Designing a minibinder for an outer membrane beta-barrel protein from Hufsiella arboris

The target was an outer membrane beta-barrel protein from Hufsiella arboris, possibly a single domain of it: MKNLLVLFVFFALSGNLAFSQSRGGSSYSTAAGLRVDFGTGWTGVGPNIKHFFNSHDAIDASLLFYDHAIGIGGEYQYNGPITGAAGLKWYAGLGPQIVFATWENGPTYLYLNPVVGLDYKITGAPIDLAFDWRPAFRLTQGTDFTAGRFGLSARFTF

The starting minibinder was: QDYEKKLAKAFLKLYLAALDFAEDDMVDQFKKSGDDKGIKKAKKIFKAMKKLAKAALEFVESQQ

The predicted pose of the binder on its target:
Amino acid sequence: MKNLLVLFVFFALSGNLAFSQSRGGSSYSTAAGLRVDFGTGWTGVGPNIKHFFNSHDAIDASLLFYDHAIGIGGEYQYNGPITGAAGLKWYAGLGPQIVFATWENGPTYLYLNPVVGLDYKITGAPIDLAFDWRPAFRLTQGTDFTAGRFGLSARFTF
Amino acid sequence: QDYEKKLAKAFLKLYLAALDFAEDDMVDQFKKSGDDKGIKKAKKIFKAMKKLAKAALEFVESQQ
Repeated sequence: MKNLLVLFVFFALSGNLAFSQSRGGSSYSTAAGLRVDFGTGWTGVGPNIKHFFNSHDAIDASLLFYDHAIGIGGEYQYNGPITGAAGLKWYAGLGPQIVFATWENGPTYLYLNPVVGLDYKITGAPIDLAFDWRPAFRLTQGTDFTAGRFGLSARFTF
Repeated sequence: QDYEKKLAKAFLKLYLAALDFAEDDMVDQFKKSGDDKGIKKAKKIFKAMKKLAKAALEFVESQQ
């Protein structure tokens, strides 16, 4: 049971690659893989999925494991092309994240995360890489703002 | 013309540098907590992500 997340990630990565298809308006419709959050504060890694509803609008969701916390987050993103750079998109978005400390009587944090970043779909392979700046505005346990938060995603597309 | 390739290369180089930074941070946090299994898992994950990004960079650099 303690490795169910790892099994889910392997299943999502291996099982869904066989169904990858071209899609209208974007270089991919859905991508699933890993996200790493790092910078000021905790560094965490975990499963991530991004899904386009059309050529611009996407939802990006993550379950991130930090050293003594678990984060669940999601965000709406508007994605746009970068003229002359096929496969590369910019995005900007906003969404919540809930972070649970895993020690006894540890706090729960609610964050609001604006995000801006770059999404690169590798032409000819079902692989997507993303890098973003996702600062964190903490809304509970006192307010706080952490500007130096960044993320890296590596995903398989379908 | 060449600016498309330059942008992709710049992104991938930044991505790789950020991966090194993130790996160091995660490993250091697991060292402080004494989680040797966590260190091993983190290094494997980052190795895989770096391998994918390096392959992407080599692919971009080989295009005309």

Every structure and outcome here was a computer's prediction of the interface, and none was measured in a laboratory.

Given Glu4 to Gln, Ala22 to Met and Phe59 to His, the binder was predicted to bind far worse than the starting design. On its first helix, Glu4 had rested against the target's Gly84 and Ala85, and Ala22 against Phe38; on its second, Phe59 had only grazed Thr123. The variant could not be placed reliably, and no single mutation could be blamed.

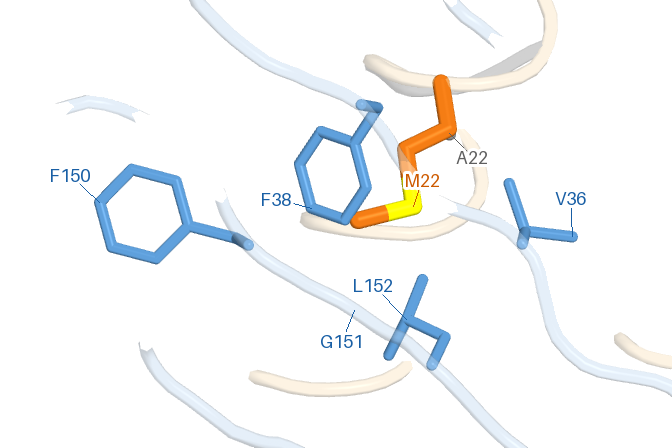
Ala22 to Met, overlaid on the earlier pose near target Val36, Phe38 and Leu152, with the old side chain gray, the new one orange and target residues blue. The close-ups each come from a single predicted structure, whose polar contacts are dashed; some don't hold up in repeat predictions, and the text doesn't count them.

With Ala22 to Trp alone, predicted binding came out far weaker than for the current lead, still the starting design. Alanine had offered the target's Phe38 just a methyl group. With tryptophan no dependable pose emerged, which suggested too little room for a large ring.

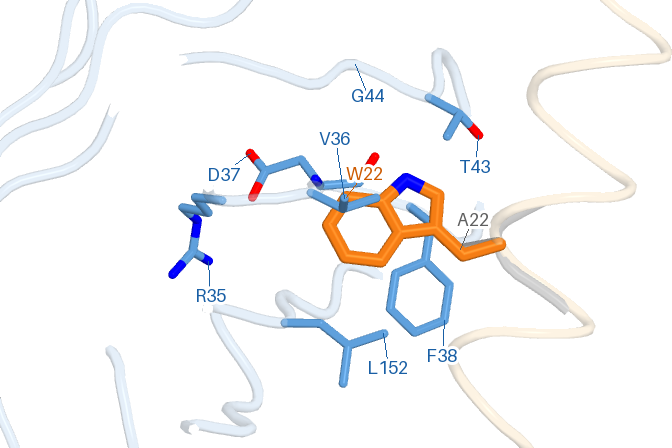
Ala22 to Trp, overlaid on the earlier pose near target Val36, Phe38 and Thr43.

Applied together, Ala18 to Tyr, Phe30 to Tyr and Ser33 to Tyr were predicted to be highly detrimental. Ala18 had nestled against the target's Phe131 and Leu152, while Phe30 touched its Asp67 and Ser33 hydrogen-bonded to it. The added bulk may have crowded either site, but the pose was too uncertain to tell.

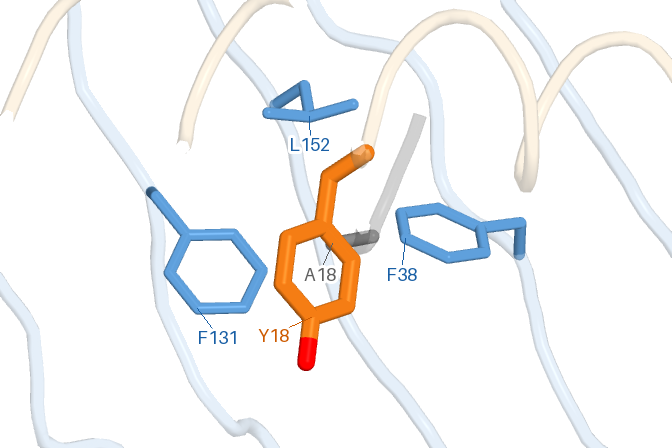
Ala18 to Tyr, with target Phe38, Phe131 and Leu152.

Versus the current lead, the variant with Ala22 to Leu, Met26 to Ile and Ser33 to Tyr was predicted to be much the weaker binder. Flexible Met26 had lain across the target's Thr43, Gly44 and Val45, a fit that branched isoleucine might not reproduce. No convincing complex formed, as with both earlier enlargements of Ala22.

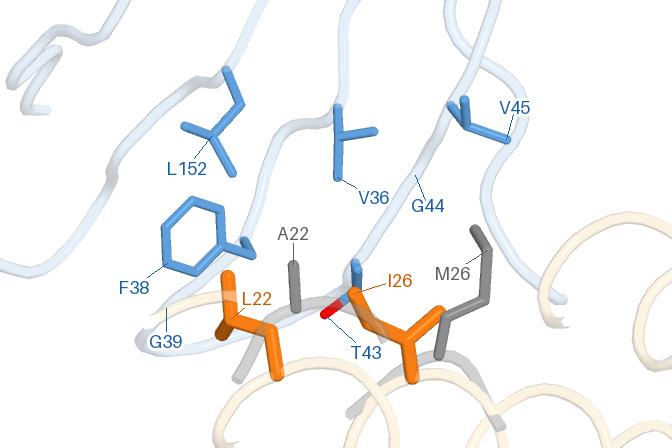
Met26 to Ile and Ala22 to Leu, overlaid on the earlier pose near target Phe38, Thr43 and Val45.

Tyr15 to Trp strengthened predicted binding. Tyrosine had touched the target's Leu129, Ala130 and Leu152 and hydrogen-bonded to the backbone of Ser153. Tryptophan kept both leucines, covered Ser153 and Ala154, and bonded to the Ala130 backbone instead. The site seemed to suit an aromatic ring carrying a hydrogen-bond donor. Elsewhere, binder Leu12, Asp25 and Met49 gained contacts with target Leu129, Thr43 and Leu34, respectively. This variant became the current lead.

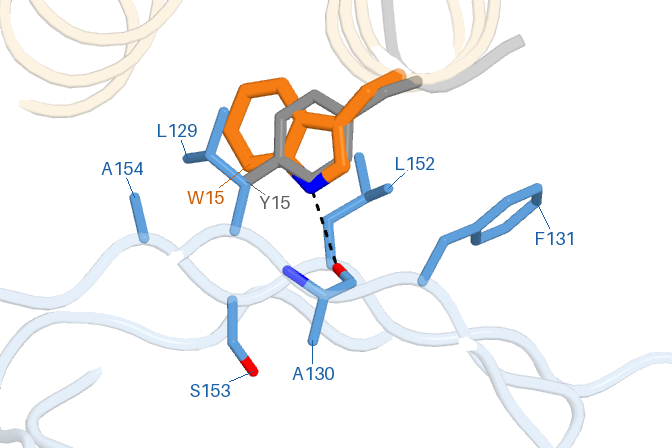
Tyr15 to Trp, with target Leu129, Ala130, Leu152 and Ser153.

When the binder was then given Trp15 to Tyr, Asp25 to Met and Phe30 to Lys, it was expected to bind far better. Tyr15 regained its bond to the target's Ser153 backbone. Met25 traded aspartate's hydrogen bond with Thr43 for packing against Gly39. Lys30 formed a salt bridge with the target's Asp67, plausibly a better partner for that acid than phenylalanine, although binder Ser33 lost its bond there. No mutation could be credited alone, and all three were carried forward.

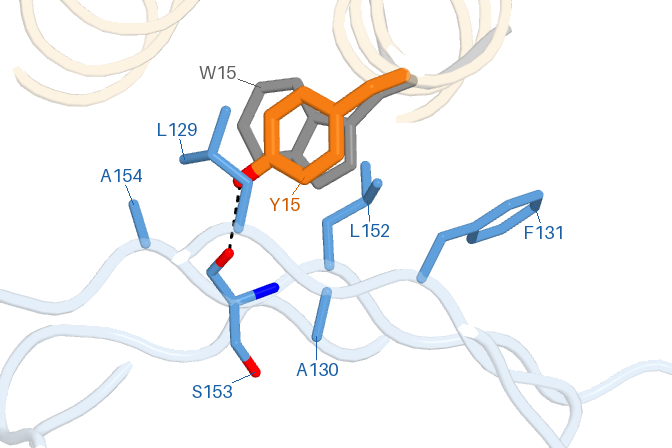
Trp15 to Tyr, with target Leu129, Ala130, Leu152 and Ser153.

With Phe11 to Tyr, Tyr15 to Met and Gly38 to Ala, computed binding came out far weaker than for the current lead. Phe11 had occupied a broad hydrophobic patch including the target's Leu88, Leu118, Tyr120 and Leu129, where a hydroxyl might be costly to bury. Methionine gave up Tyr15's ring and hydroxyl, while Gly38 had scarcely reached the target's Met1. The new contacts could not be modelled with confidence.

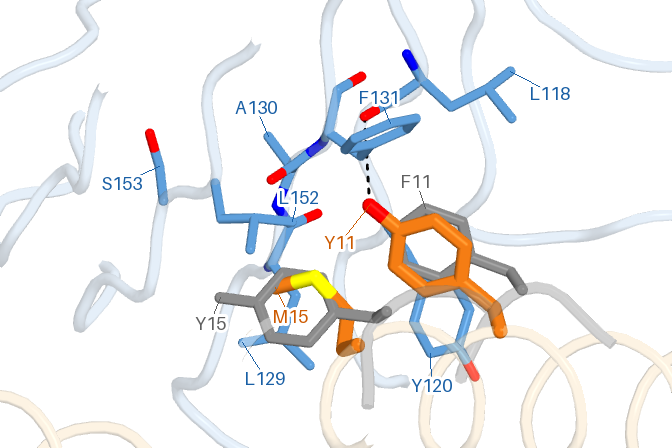
Phe11 to Tyr and Tyr15 to Met, with target Leu118, Tyr120, Leu129 and Ser153.

Applied to the current lead, Leu14 to Phe, Ala18 to Pro, Ile45 to Leu and Met49 to Leu were predicted to be very damaging. Leu14 and Ala18 had shared the target's Phe131, while Ile45 and Met49, on the second helix, met its Val45 and Val36. No trustworthy pose remained. Proline was a natural suspect, since it lacks the backbone hydrogen a helix needs.

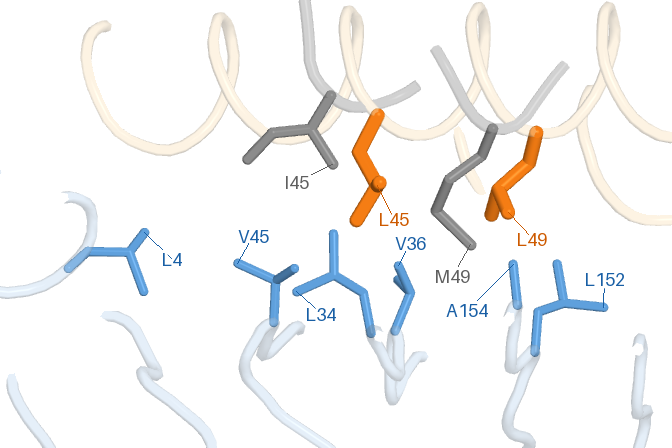
Ile45 to Leu and Met49 to Leu, with target Leu34, Val36 and Val45.

Against the current lead, the variant with Leu12 to Tyr, Ala48 to Ile and Ala53 to Phe was expected to be a far weaker binder. Leu12 had leaned on the target's Tyr120 and Ala48 on its Phe8, with Ala53 just brushing Leu129. All three grew, perhaps beyond the space available, and the binder found no clear placement.

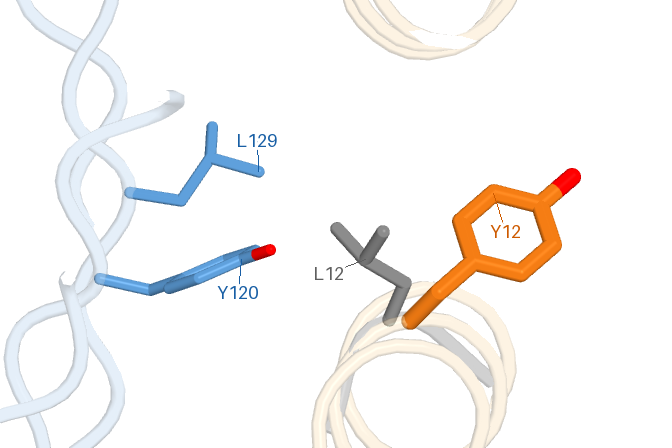
Leu12 to Tyr, with target Tyr120 and Leu129.

Leu12 to Val, Ala18 to Val, Ala48 to Phe and Ala53 to Phe together sharply weakened predicted binding. The pose was again unresolved. Valine favors helices less than leucine or alanine, and the binder's alanines 48 and 53 had once more been enlarged; either could have contributed.

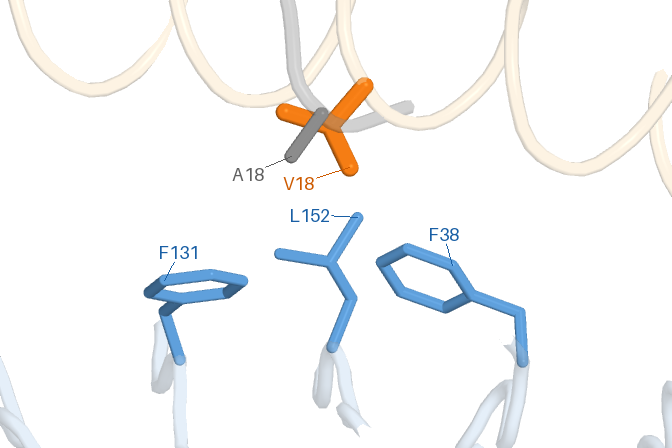
Ala18 to Val, with target Phe38, Phe131 and Leu152.

Given Glu4 to Arg, Leu14 to Tyr and Met49 to Gln, the binder was predicted to bind much worse. Arginine reversed the charge beside the target's Gly84 and Ala85, and the other mutations brought polar groups to its hydrophobic Phe131 and Val36. Without a credible pose, their effects could not be separated.

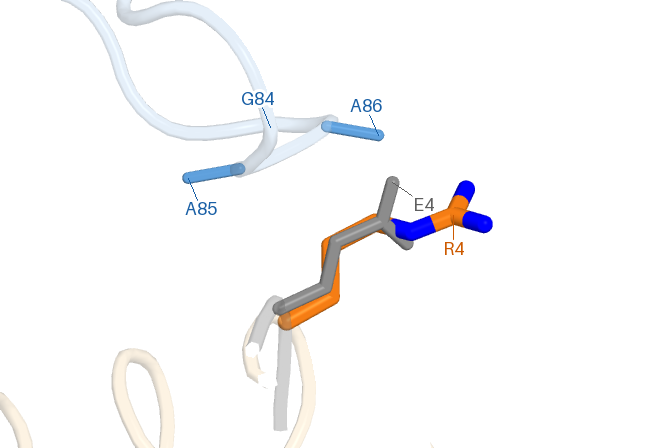
Glu4 to Arg, with target Gly84, Ala85 and Ala86.

With Phe11 to Leu, Gln29 to Glu, Phe46 to Trp and Val60 to Ala, predicted binding fell far below that of the current lead. Phe11 and Val60, which both touched the target's Tyr120, shrank, while Phe46 grew against its Val36. Gln29 had hydrogen-bonded to target Gly41 and Thr43. The complex was too uncertain to show which change mattered.

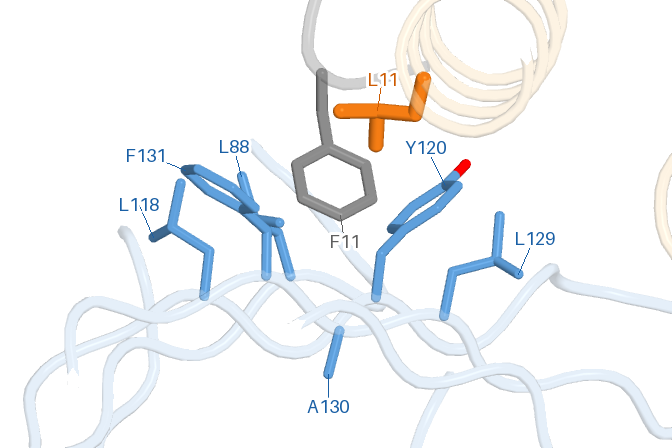
Phe11 to Leu, with target Leu88, Leu118, Tyr120 and Leu129.

As a set, Leu7 to Met, Phe11 to Met, Ser33 to Arg and Gln63 to Gly were predicted to be strongly detrimental. Met7 still touched the target's Ala85, Arg33 gained a salt bridge with its Asp67, and position 63 made no lasting contact either way. But Met11 kept only Leu88 from the broad patch phenylalanine had covered, and binder Leu14 and Tyr15 lost contacts nearby. That loss of packing probably outweighed the new charge pair.

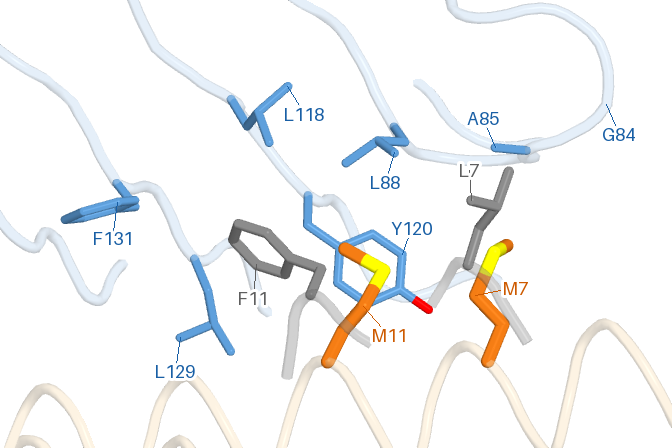
Phe11 to Met and Leu7 to Met, with target Ala85, Leu88, Leu118 and Tyr120.

Versus the current lead, the variant with Tyr3 to Gln, Leu14 to Phe, Gln29 to Glu and Phe59 to Tyr was predicted to be the stronger binder. Tyr59 stayed on the target's Ile122 and added a hydrogen bond to the Thr123 backbone. Phe14 remained against target Phe131, which binder Phe11 no longer touched. Gln3 largely withdrew from target Gly84, and binder Glu4 formed a backbone-to-backbone bond there. Glu29 kept the bonds to target Thr43, lost the one to Gly41 and touched Trp42, but sat near the like-charged Asp67. The new hydrogen bonds may have helped, though no mutation was isolated. All four were kept, including two previously seen in unsuccessful combinations.

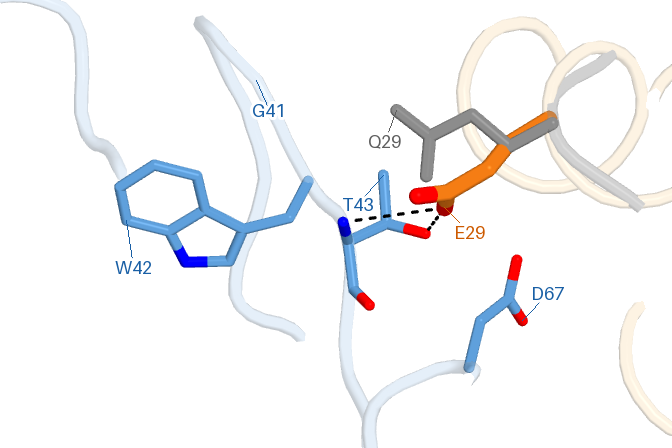
Gln29 to Glu, with target Gly41, Trp42, Thr43 and Asp67.

Glu4 to Leu, Phe14 to Tyr and Tyr15 to Phe greatly weakened predicted binding. The variant removed the acid beside the target's Gly84, added a hydroxyl by its Phe131, and deleted the hydroxyl available to bond with its Ser153. That lost bond was one possible cause, but no reliable pose was found.

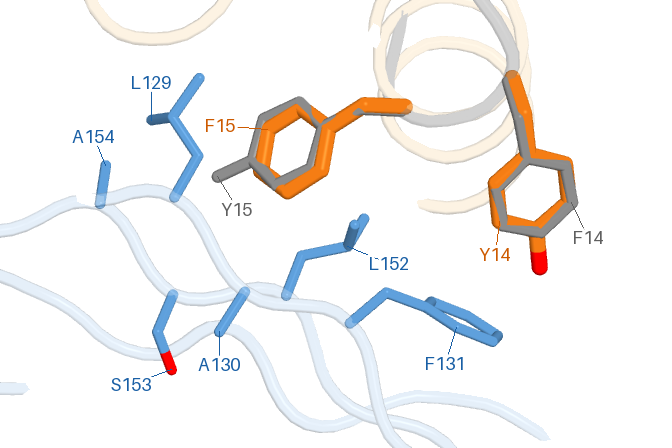
Tyr15 to Phe and Phe14 to Tyr, overlaid on the earlier pose near target Phe131, Leu152 and Ser153.

Given Ile45 to Leu alone, the binder was expected to bind about as well as before. Either side chain packed against the target's Val45, so the site apparently accepted both hydrophobic shapes. New contacts from binder Phe14 and Phe21 to the target's N-terminal residues brought no clear benefit, and the current lead kept isoleucine.

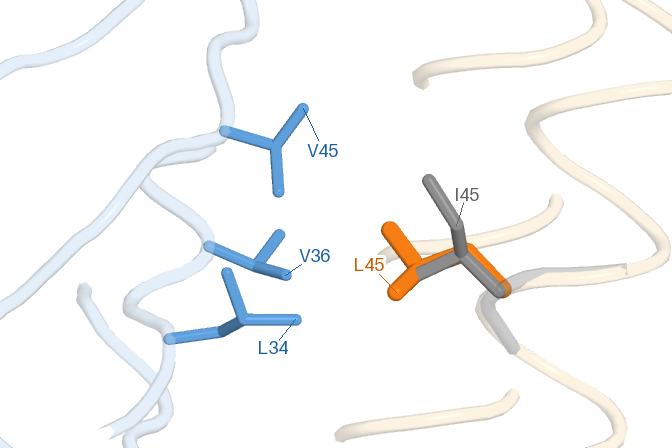
Ile45 to Leu, with the earlier binder overlaid on the new pose near target Leu34, Val36 and Val45.

With Ala8 to Thr, Ala18 to Pro and Phe21 to Val, modelled binding came out far weaker than for the current lead. Thr8 still met the target's Tyr120, and Pro18 touched Leu152 and Phe131, but Val21 nearly lost Phe38, on which phenylalanine had rested. Binder Glu4 also lost its backbone bond. Reduced aromatic packing and a proline-strained helix were both plausible explanations.

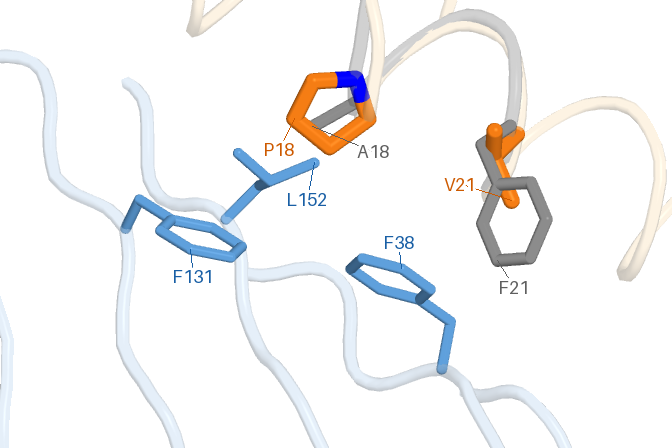
Ala18 to Pro and Phe21 to Val, with target Phe38, Phe131 and Leu152.

On its own, Met26 to Glu was predicted to be highly detrimental. Methionine had spanned the target's Thr43, Gly44 and Val45, whereas glutamate reached only Thr43, and binder Glu4's backbone bond disappeared. This largely nonpolar spot apparently suited a long, uncharged side chain.

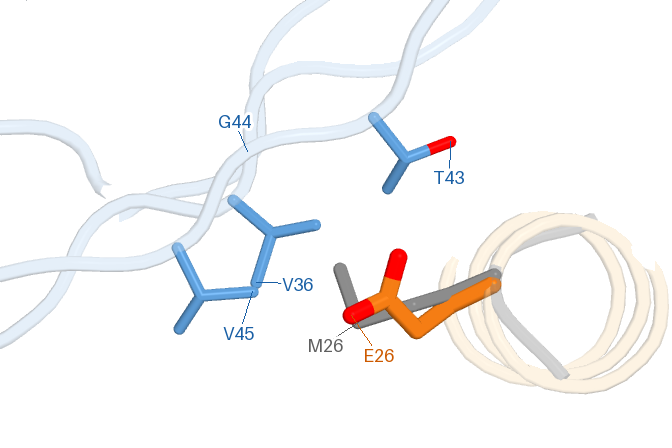
Met26 to Glu, with target Thr43, Gly44 and Val45.

The best design overall carried Tyr3 to Gln, Leu14 to Phe, Asp25 to Met, Gln29 to Glu, Phe30 to Lys and Phe59 to Tyr. It had a confidently modelled interface and was predicted to bind far better than the start: QDQEKKLAKAFLKFYLAALDFAEDMMVDEKKKSGDDKGIKKAKKIFKAMKKLAKAALEYVESQQ

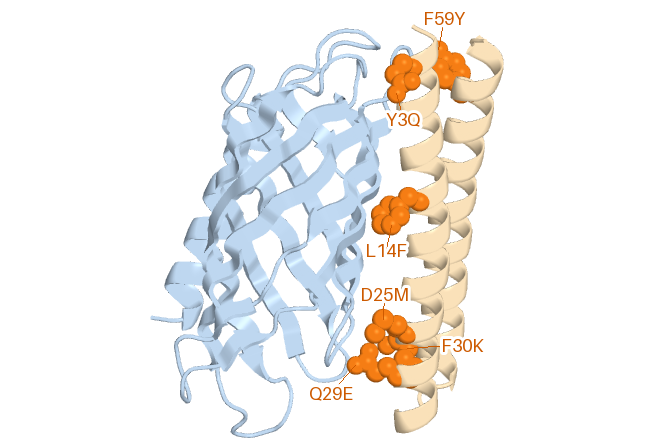
The final complex, with the target pale blue, the binder pale orange and side chains that differ from the start as orange spheres.

So what did this target want? The predictions favored hydrophobic side chains along its strands. On the binder's first helix, that meant Phe11 on the patch around target Leu118 and Tyr120, Phe14 on Phe131, Phe21 on Phe38, and Met26 across Thr43 to Val45. Position 15 suited tyrosine or tryptophan, each able to pack while bonding to the target's backbone. The second helix contributed isoleucine or leucine at 45, with Phe46 and Met49 on target Val36.

At the target's loops, the favored combinations placed Lys30 opposite Asp67, Met25 against Gly39, and hydrogen bonds from Glu4, Glu29 and Tyr59 to Gly84, Thr43 and Thr123, respectively. The clearest things to avoid, each tested alone, were a bulky ring at binder position 22 and an acid at 26. Replacing Phe11 or Ala18, or enlarging Ala48 and Ala53, was also disfavored, though only ever alongside other mutations.